# Shaping a nanobody against MerR, change by change

The target is a bacterial regulatory protein of the MerR family, and the sequence used here may cover just one domain. The binding site spans several helices and two loops, mixing hydrophobic side chains with charged ones and exposed backbone.

Target sequence: MPTQKSDLIPIGEVANQLGITTRTIRYYEEIGLMGCPERLSGNTRMYGRPDILRLKFILKLKELGITLKEMQELAENFDVHNQDFATITPKLLDILDSHINKVDEKIAKLSSLRKEVVEYRARIVDILKGKTQPIQ

Starting nanobody sequence: EVQLVESGGGLVQPGGSLTLSCAASGFLFRLFIMAWYRQAPGKKRELVAYIKRSGGASYMKSVKGRFTISRDNAKNSVYLQMNSLRAEDTAVYYCAALGFFGFAAYWGQGTLVTVSS

All structures and outcomes here come from computation, not measurement. Residues are numbered sequentially along each chain, without an antibody numbering scheme.

At the start, the binder's CDR1 loop lies against target Glu30 to Gly32, and CDR2 faces target Gln72, Glu76, Val80 and His81. CDR3 sets its Phe100 and Phe101 among hydrophobic residues around target Phe57. Each trial modifies the working design, meaning the best so far, and is compared with it.

## Trial 1: F32Y, F101W and Y106F

This variant's predicted binding underperforms the starting design. Binder Phe32 rests on target Glu30 to Gly32, Tyr106 on target Cys36, and Phe101 among target Phe57, Phe78, Phe85 and Ile88. Tryptophan may be too bulky for that cluster, but the variant cannot be placed reliably, so the cause stays open.

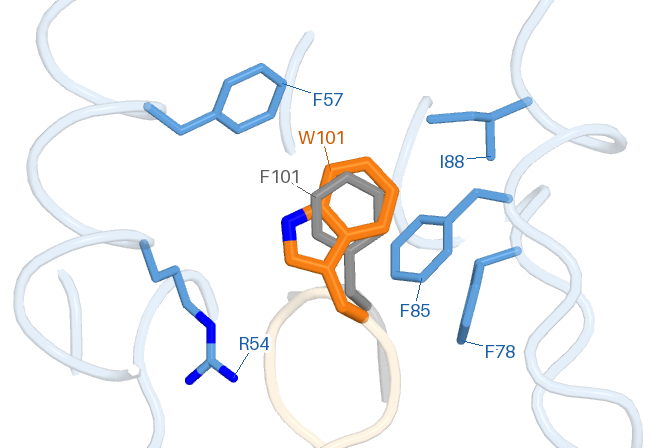
F101W near target Phe57, Phe78 and Phe85, with the old side chain gray, the new one orange and target residues blue. Here and below, any dashes link polar atoms that lie close in one sampled model; the text follows the consensus of the predictions, so the two can differ.

## Trial 2: I33F, S58H and F100W

These changes likely make a better binder. Trp100 keeps the backbone hydrogen bond to target Gly32, adds one to the Ile31 backbone, and trades target Phe57 and Ile58 for neighbors including Leu68 and Gln72. Binder Phe33 covers target Glu76 and Val80, where isoleucine hardly reached the surface. His58 loses serine's hydrogen bond to target His81.

The larger rings plausibly bury enough surface to offset that loss, though neither is tested alone. All three changes enter the working design.

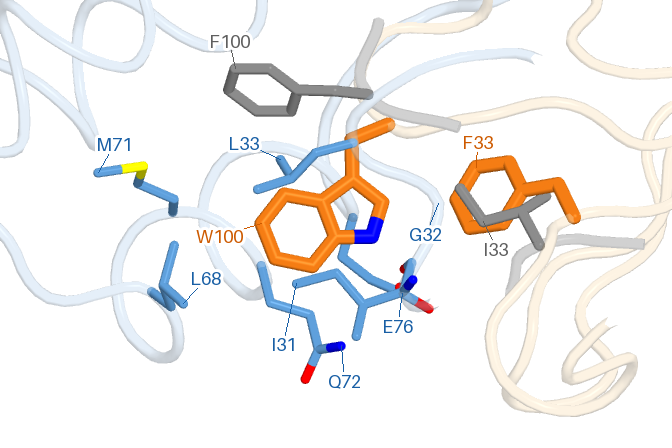
F100W and I33F with target Ile31, Leu33, Met71 and Glu76.

## Trial 3: R53T, Y59D and G99R

Predicted affinity falls relative to the working design. Thr53 swaps a hydrogen bond to target Gln72 for bonds to Glu76, and Asp59 loses the backbone link to target His81. In CDR3, Arg99 reaches target Met34 and Gly35 but brings its positive charge near target Arg54. Repulsion may contribute, as may the lost bond between binder Tyr50 and target Val80.

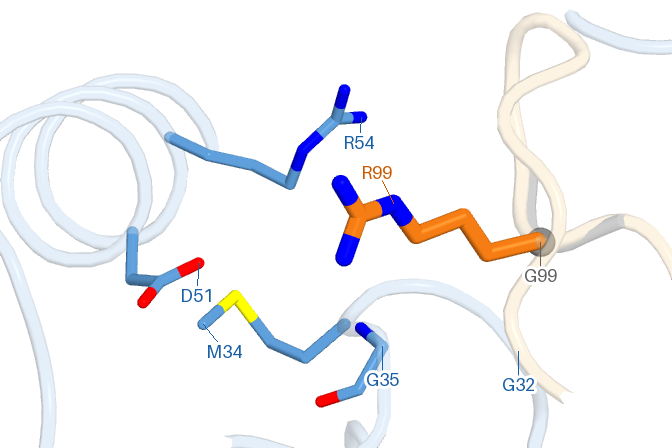
G99R beside target Met34, Gly35 and Arg54.

## Trial 4: F33H, G102D and Y106M

This combination likely strongly disfavors complex formation. No dependable structure emerges, leaving only the old contacts as clues. Histidine makes the ring against target Glu76 and Val80 more polar, and aspartate puts charge near target Phe78. Methionine lacks the hydroxyl of binder Tyr106, which bonds to the backbone of target Glu29.

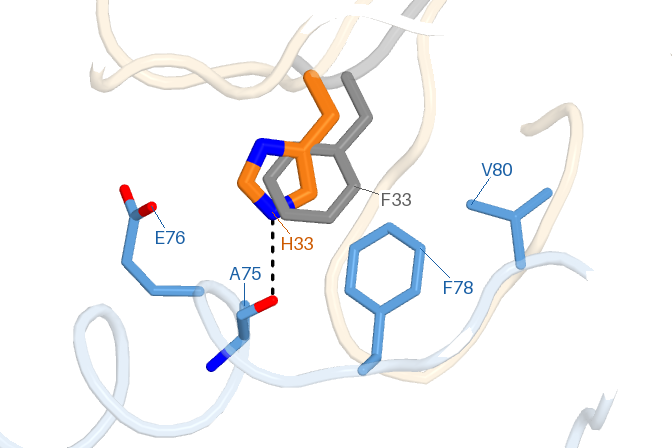
F33H near target Ala75, Glu76 and Val80.

## Trial 5: F33P, W100M and F103N

The prediction for these changes is a large setback. Each removes an aromatic ring from the interface, including CDR3's Phe103, which lies over target Leu33 to Gly35 and Arg54. Lost packing is a reasonable guess, and proline could distort CDR1, but the modelled complex is too uncertain to tell.

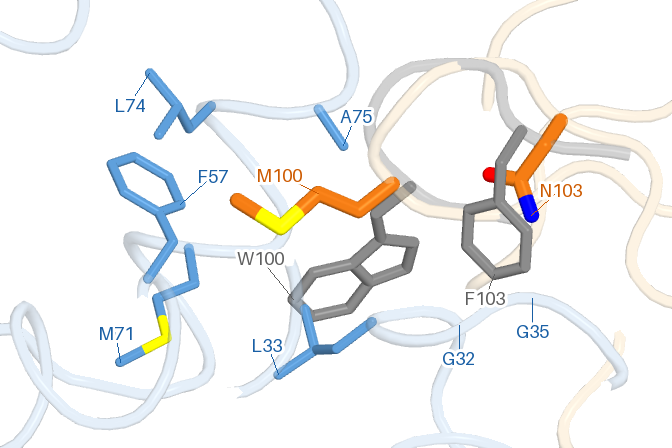
W100M and F103N with target Leu33, Gly35, Phe57 and Met71.

## Trial 6: Y59H and W100L

The computed call on this pair is much worse. Leucine is hydrophobic, but it cannot match tryptophan's span from target Ile31 to Ala75 or donate its side-chain hydrogen bond. Binder Tyr59 holds target His81 through its backbone, which histidine could in principle also do. That casts suspicion on W100L, without a trustworthy structure to confirm it.

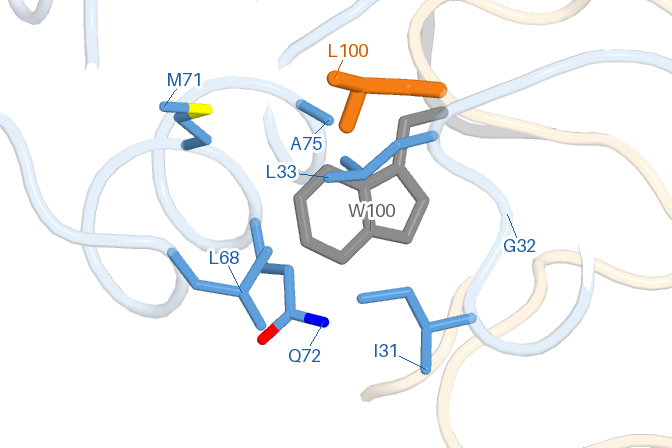
W100L among target Ile31, Leu33, Met71 and Ala75.

## Trial 7: R53S and Y106I

In predicted binding, this variant falls far short of the working design. Binder Arg53 hydrogen-bonds to target Gln72, while Tyr106 touches target Cys36 and bonds to the Glu29 backbone. The shorter replacements may not reach these partners, although their positions remain unresolved.

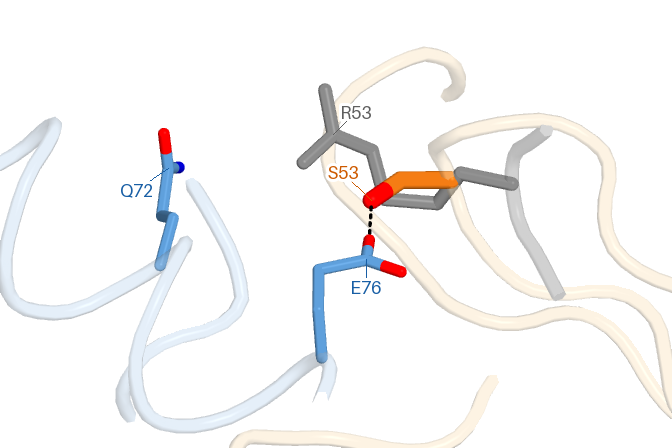
R53S beside target Gln72 and Glu76.

## Trial 8: F101Y and G102V

Together, these likely make complex formation much less favorable. Tyrosine brings a hydroxyl to the oily patch around target Leu74, Phe78 and Phe85, where burying it could be costly. Valine adds bulk and restricts the CDR3 backbone where glycine skims target Phe78, Val80 and Gln83. The model gives no clear arrangement to distinguish these explanations.

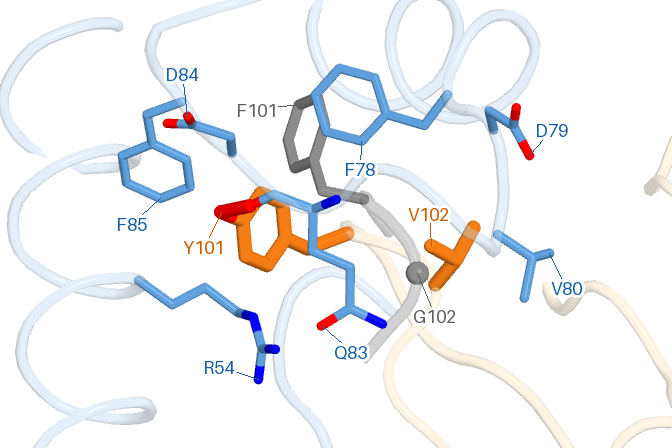
F101Y and G102V near target Phe78, Val80, Gln83 and Phe85.

## Trial 9: R53Y and H58S

This pair is a predicted improvement. Binder Tyr53 gives up arginine's hydrogen bond to target Gln72 and lays its ring along Gln72, Ala75 and Glu76. Returning to Ser58 restores the hydrogen bond to target His81. Broader packing on the helix and a well-placed hydroxyl could both help, and both changes carry forward.

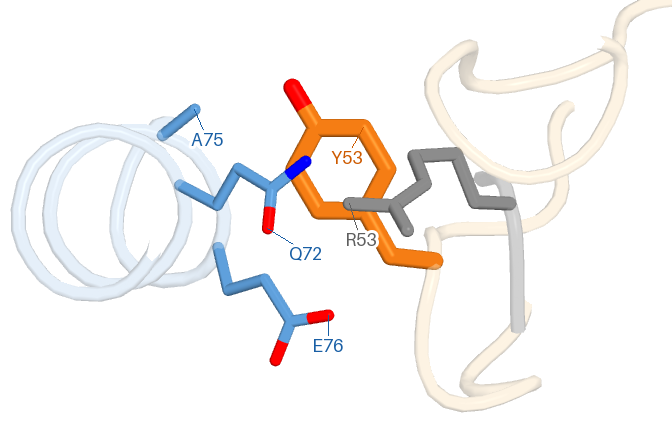
R53Y against target Gln72, Ala75 and Glu76.

## Trial 10: Y53R, S58K and W100F

These changes likely yield a far poorer binder. Arg53 forms a salt bridge with target Glu76 but leaves Ala75, and Lys58 only grazes target His81. Phe100 keeps the backbone bond to target Gly32 while losing tryptophan's contacts with target Phe57, Ile58 and Leu61 and its bond to the Met71 backbone. Any of these losses could matter.

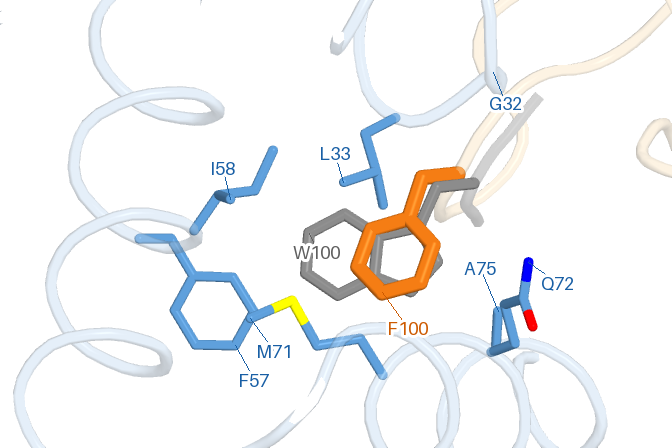
W100F among target Leu33, Phe57, Ile58 and Met71.

## Trial 11: S58K

With S58K alone, predicted affinity falls sharply. The hydrogen bond to target His81 disappears, and binder Phe33 and Tyr53 both slip off target Ala75. A long, charged side chain seems poorly suited to a spot where a short hydroxyl fits. This change could suffice to explain the previous trial, so that result says little about its other changes.

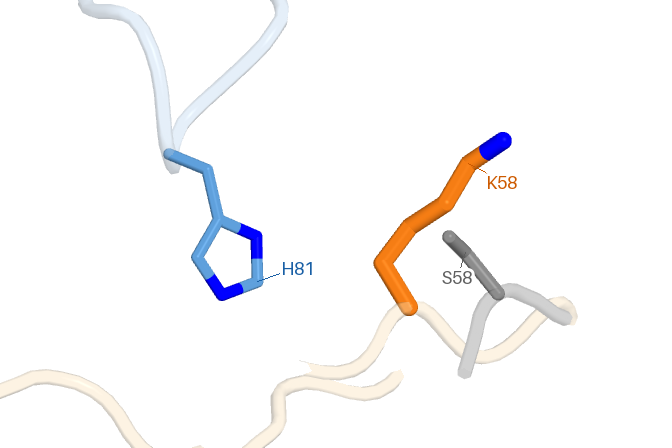
S58K next to target His81.

## Trial 12: L31N, G99H and W100Y

This set likely works strongly against complex formation, and no convincing binding geometry appears. Asparagine replaces a hydrophobic contact on target Ile31 with a polar group, and histidine may crowd the loop at target Gly32. Tyrosine, though aromatic, might not fill tryptophan's place against target Phe57, Ile58 and Leu61.

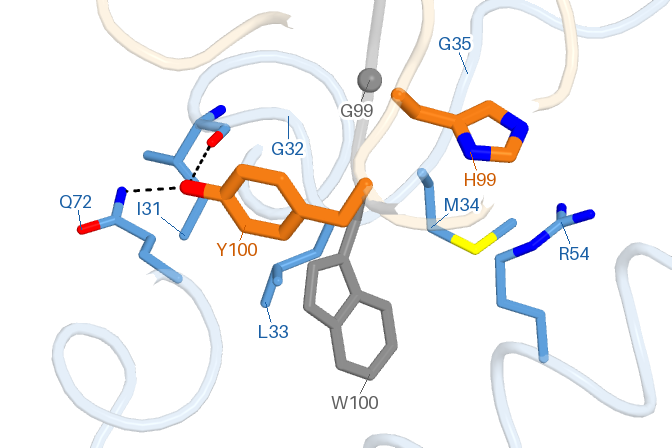
W100Y and G99H near target Ile31 to Gly35 and Arg54.

## Trial 13: L28T, F33S and Y53R

The computed result for this trio is a setback. In CDR1, Thr28 loses leucine's contact with target Glu30, and Ser33 leaves target Ala75, Glu76 and Val80. Binder Arg53 gains a hydrogen bond to target Gln72 and a salt bridge to Glu76, while binder Ser54 loses its bonds to that glutamate. The new polar contacts apparently fail to repay the losses.

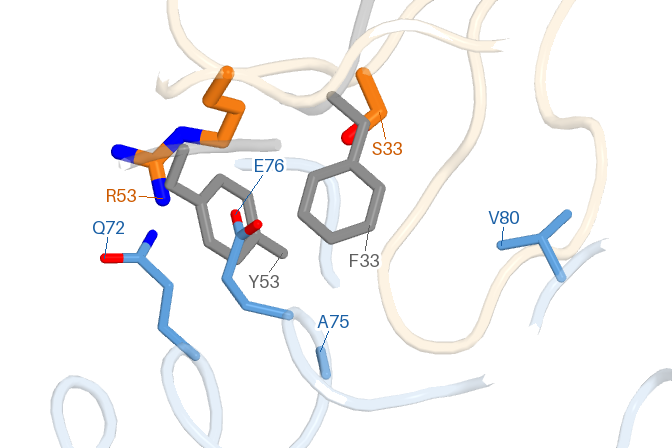
Y53R and F33S with target Gln72, Ala75, Glu76 and Val80.

## Trial 14: G99A

The predicted call for G99A is better. Glycine brushes only target Gly32, whereas alanine lightly touches the stretch from Gly32 to Gly35. Binder Ala105 gains contact with target Gly35, while binder Phe32 and Phe103 shed some packing. These shifts do not clearly explain the gain; perhaps alanine steadies CDR3 without crowding the target. Ala99 joins the working design.

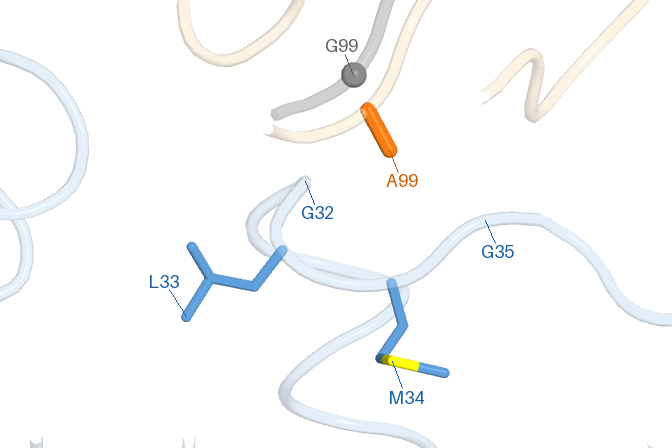
G99A alongside target Gly32, Leu33, Met34 and Gly35.

## Trial 15: F32L and S54Y

This variant's modelled binding trails the working design by a wide margin. Leucine removes the flat ring resting on target Gly32, and tyrosine adds considerable bulk where binder Ser54 just reaches target Glu76. Either could disturb the fit, but the variant's placement is too doubtful to say.

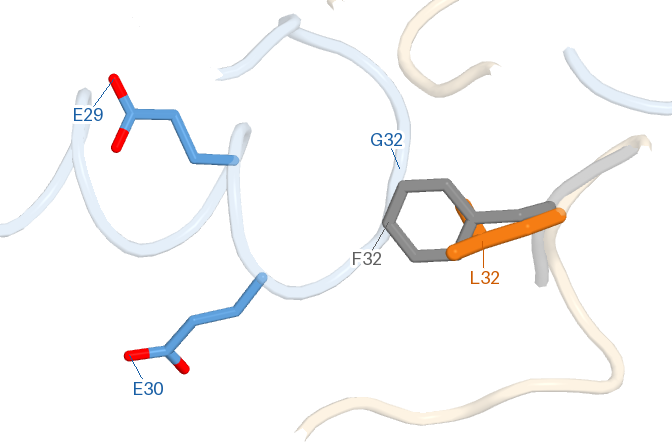
F32L near target Glu29, Glu30 and Gly32, with the variant laid onto the earlier design's pose.

## Trial 16: L31S and Y50F

These changes likely give a poorer binder. Ser31 still touches target Ile31 and adds a hydrogen bond to Gln72. In CDR2, Phe50 stays against target Val80 and His81 but lacks the hydroxyl that bonds to the Val80 backbone. That loss may contribute, along with binder Phe33 and Tyr53 leaving target Ala75.

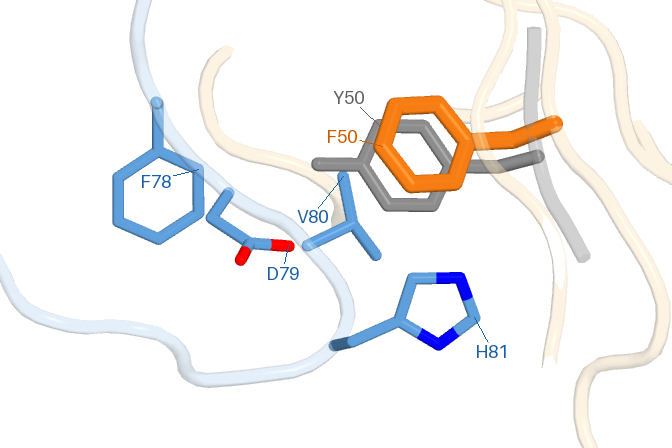
Y50F beside target Val80 and His81.

## Trial 17: F33L and S58N

For this pair, expected affinity drops steeply. Binder Leu33 scarcely reaches target Val80, where phenylalanine covers both Ala75 and Val80. Asn58 touches target His81 without serine's hydrogen bond. Each change preserves broad chemical character, suggesting that exact shape and reach matter at one or both positions.

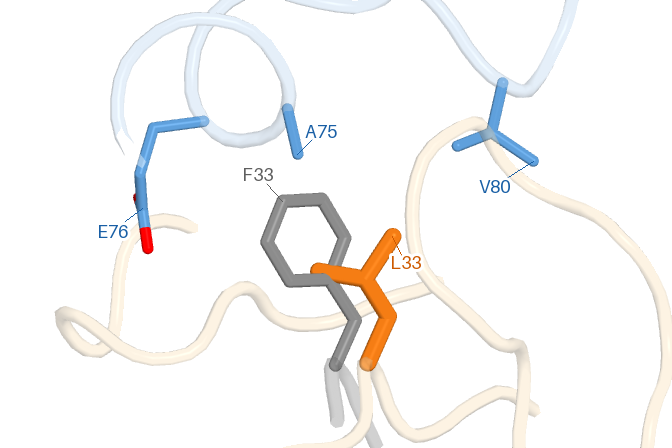
F33L near target Ala75, Glu76 and Val80.

## Trial 18: Y50F and L98A

This combination likely disfavors complex formation by a large margin. Binder Phe50 again loses the bond to the backbone of target Val80, and here also leaves His81. Ala98 gives up leucine's light touch on target Val80, and binder Phe33 loses that residue too. The grip on this loop seems to loosen, though neither change is isolated.

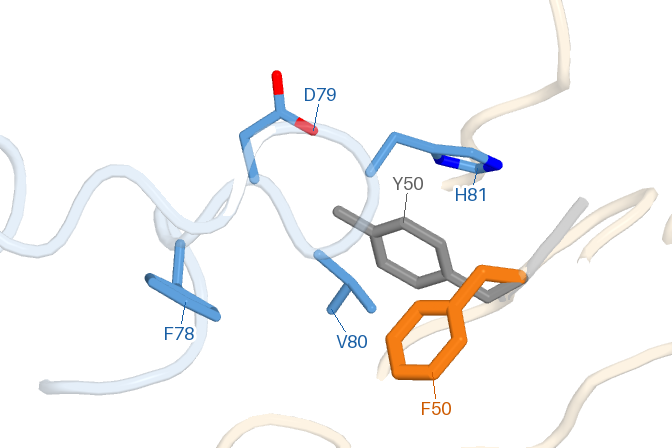
Y50F with target Phe78, Asp79, Val80 and His81.

## The resulting design

The best design is the one from trial 14. It carries I33F, R53Y, G99A and F100W, with position 58 back at serine. It is predicted to bind far better than the start, and its interface is modelled with confidence.

Final sequence: EVQLVESGGGLVQPGGSLTLSCAASGFLFRLFFMAWYRQAPGKKRELVAYIKYSGGASYMKSVKGRFTISRDNAKNSVYLQMNSLRAEDTAVYYCAALAWFGFAAYWGQGTLVTVSS

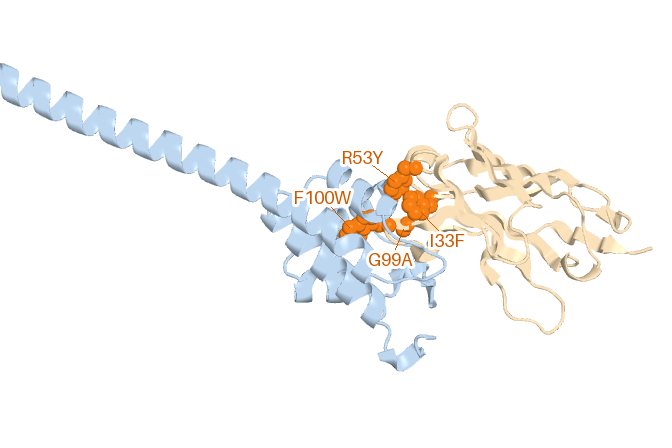
The final complex, with the target pale blue, the binder pale orange and side chains that differ from the start as orange spheres.

## What this target wants from a binder

The predictions favor an aromatic core in CDR3. Binder Trp100 meets target Leu33, Phe57, Ile58, Leu61 and Met71, Phe101 sits against target Phe78, Phe85 and Ile88, and Phe103 covers target Gly35 and Arg54. Beside them, alanine is preferred to glycine at position 99. Further rings, binder Phe33 and Tyr53, cover the helix around target Ala75.

At the target's Val80 and His81 loop, the favored designs offer precisely placed hydroxyls from Tyr50 and Ser58.

The predictions argue against lysine at binder position 58 and, less directly, against bulky residues at 99, replacing Gly102, or making the core rings smaller or more polar. Only G99A and S58K are tested alone, so the other preferences are inferences from combined changes.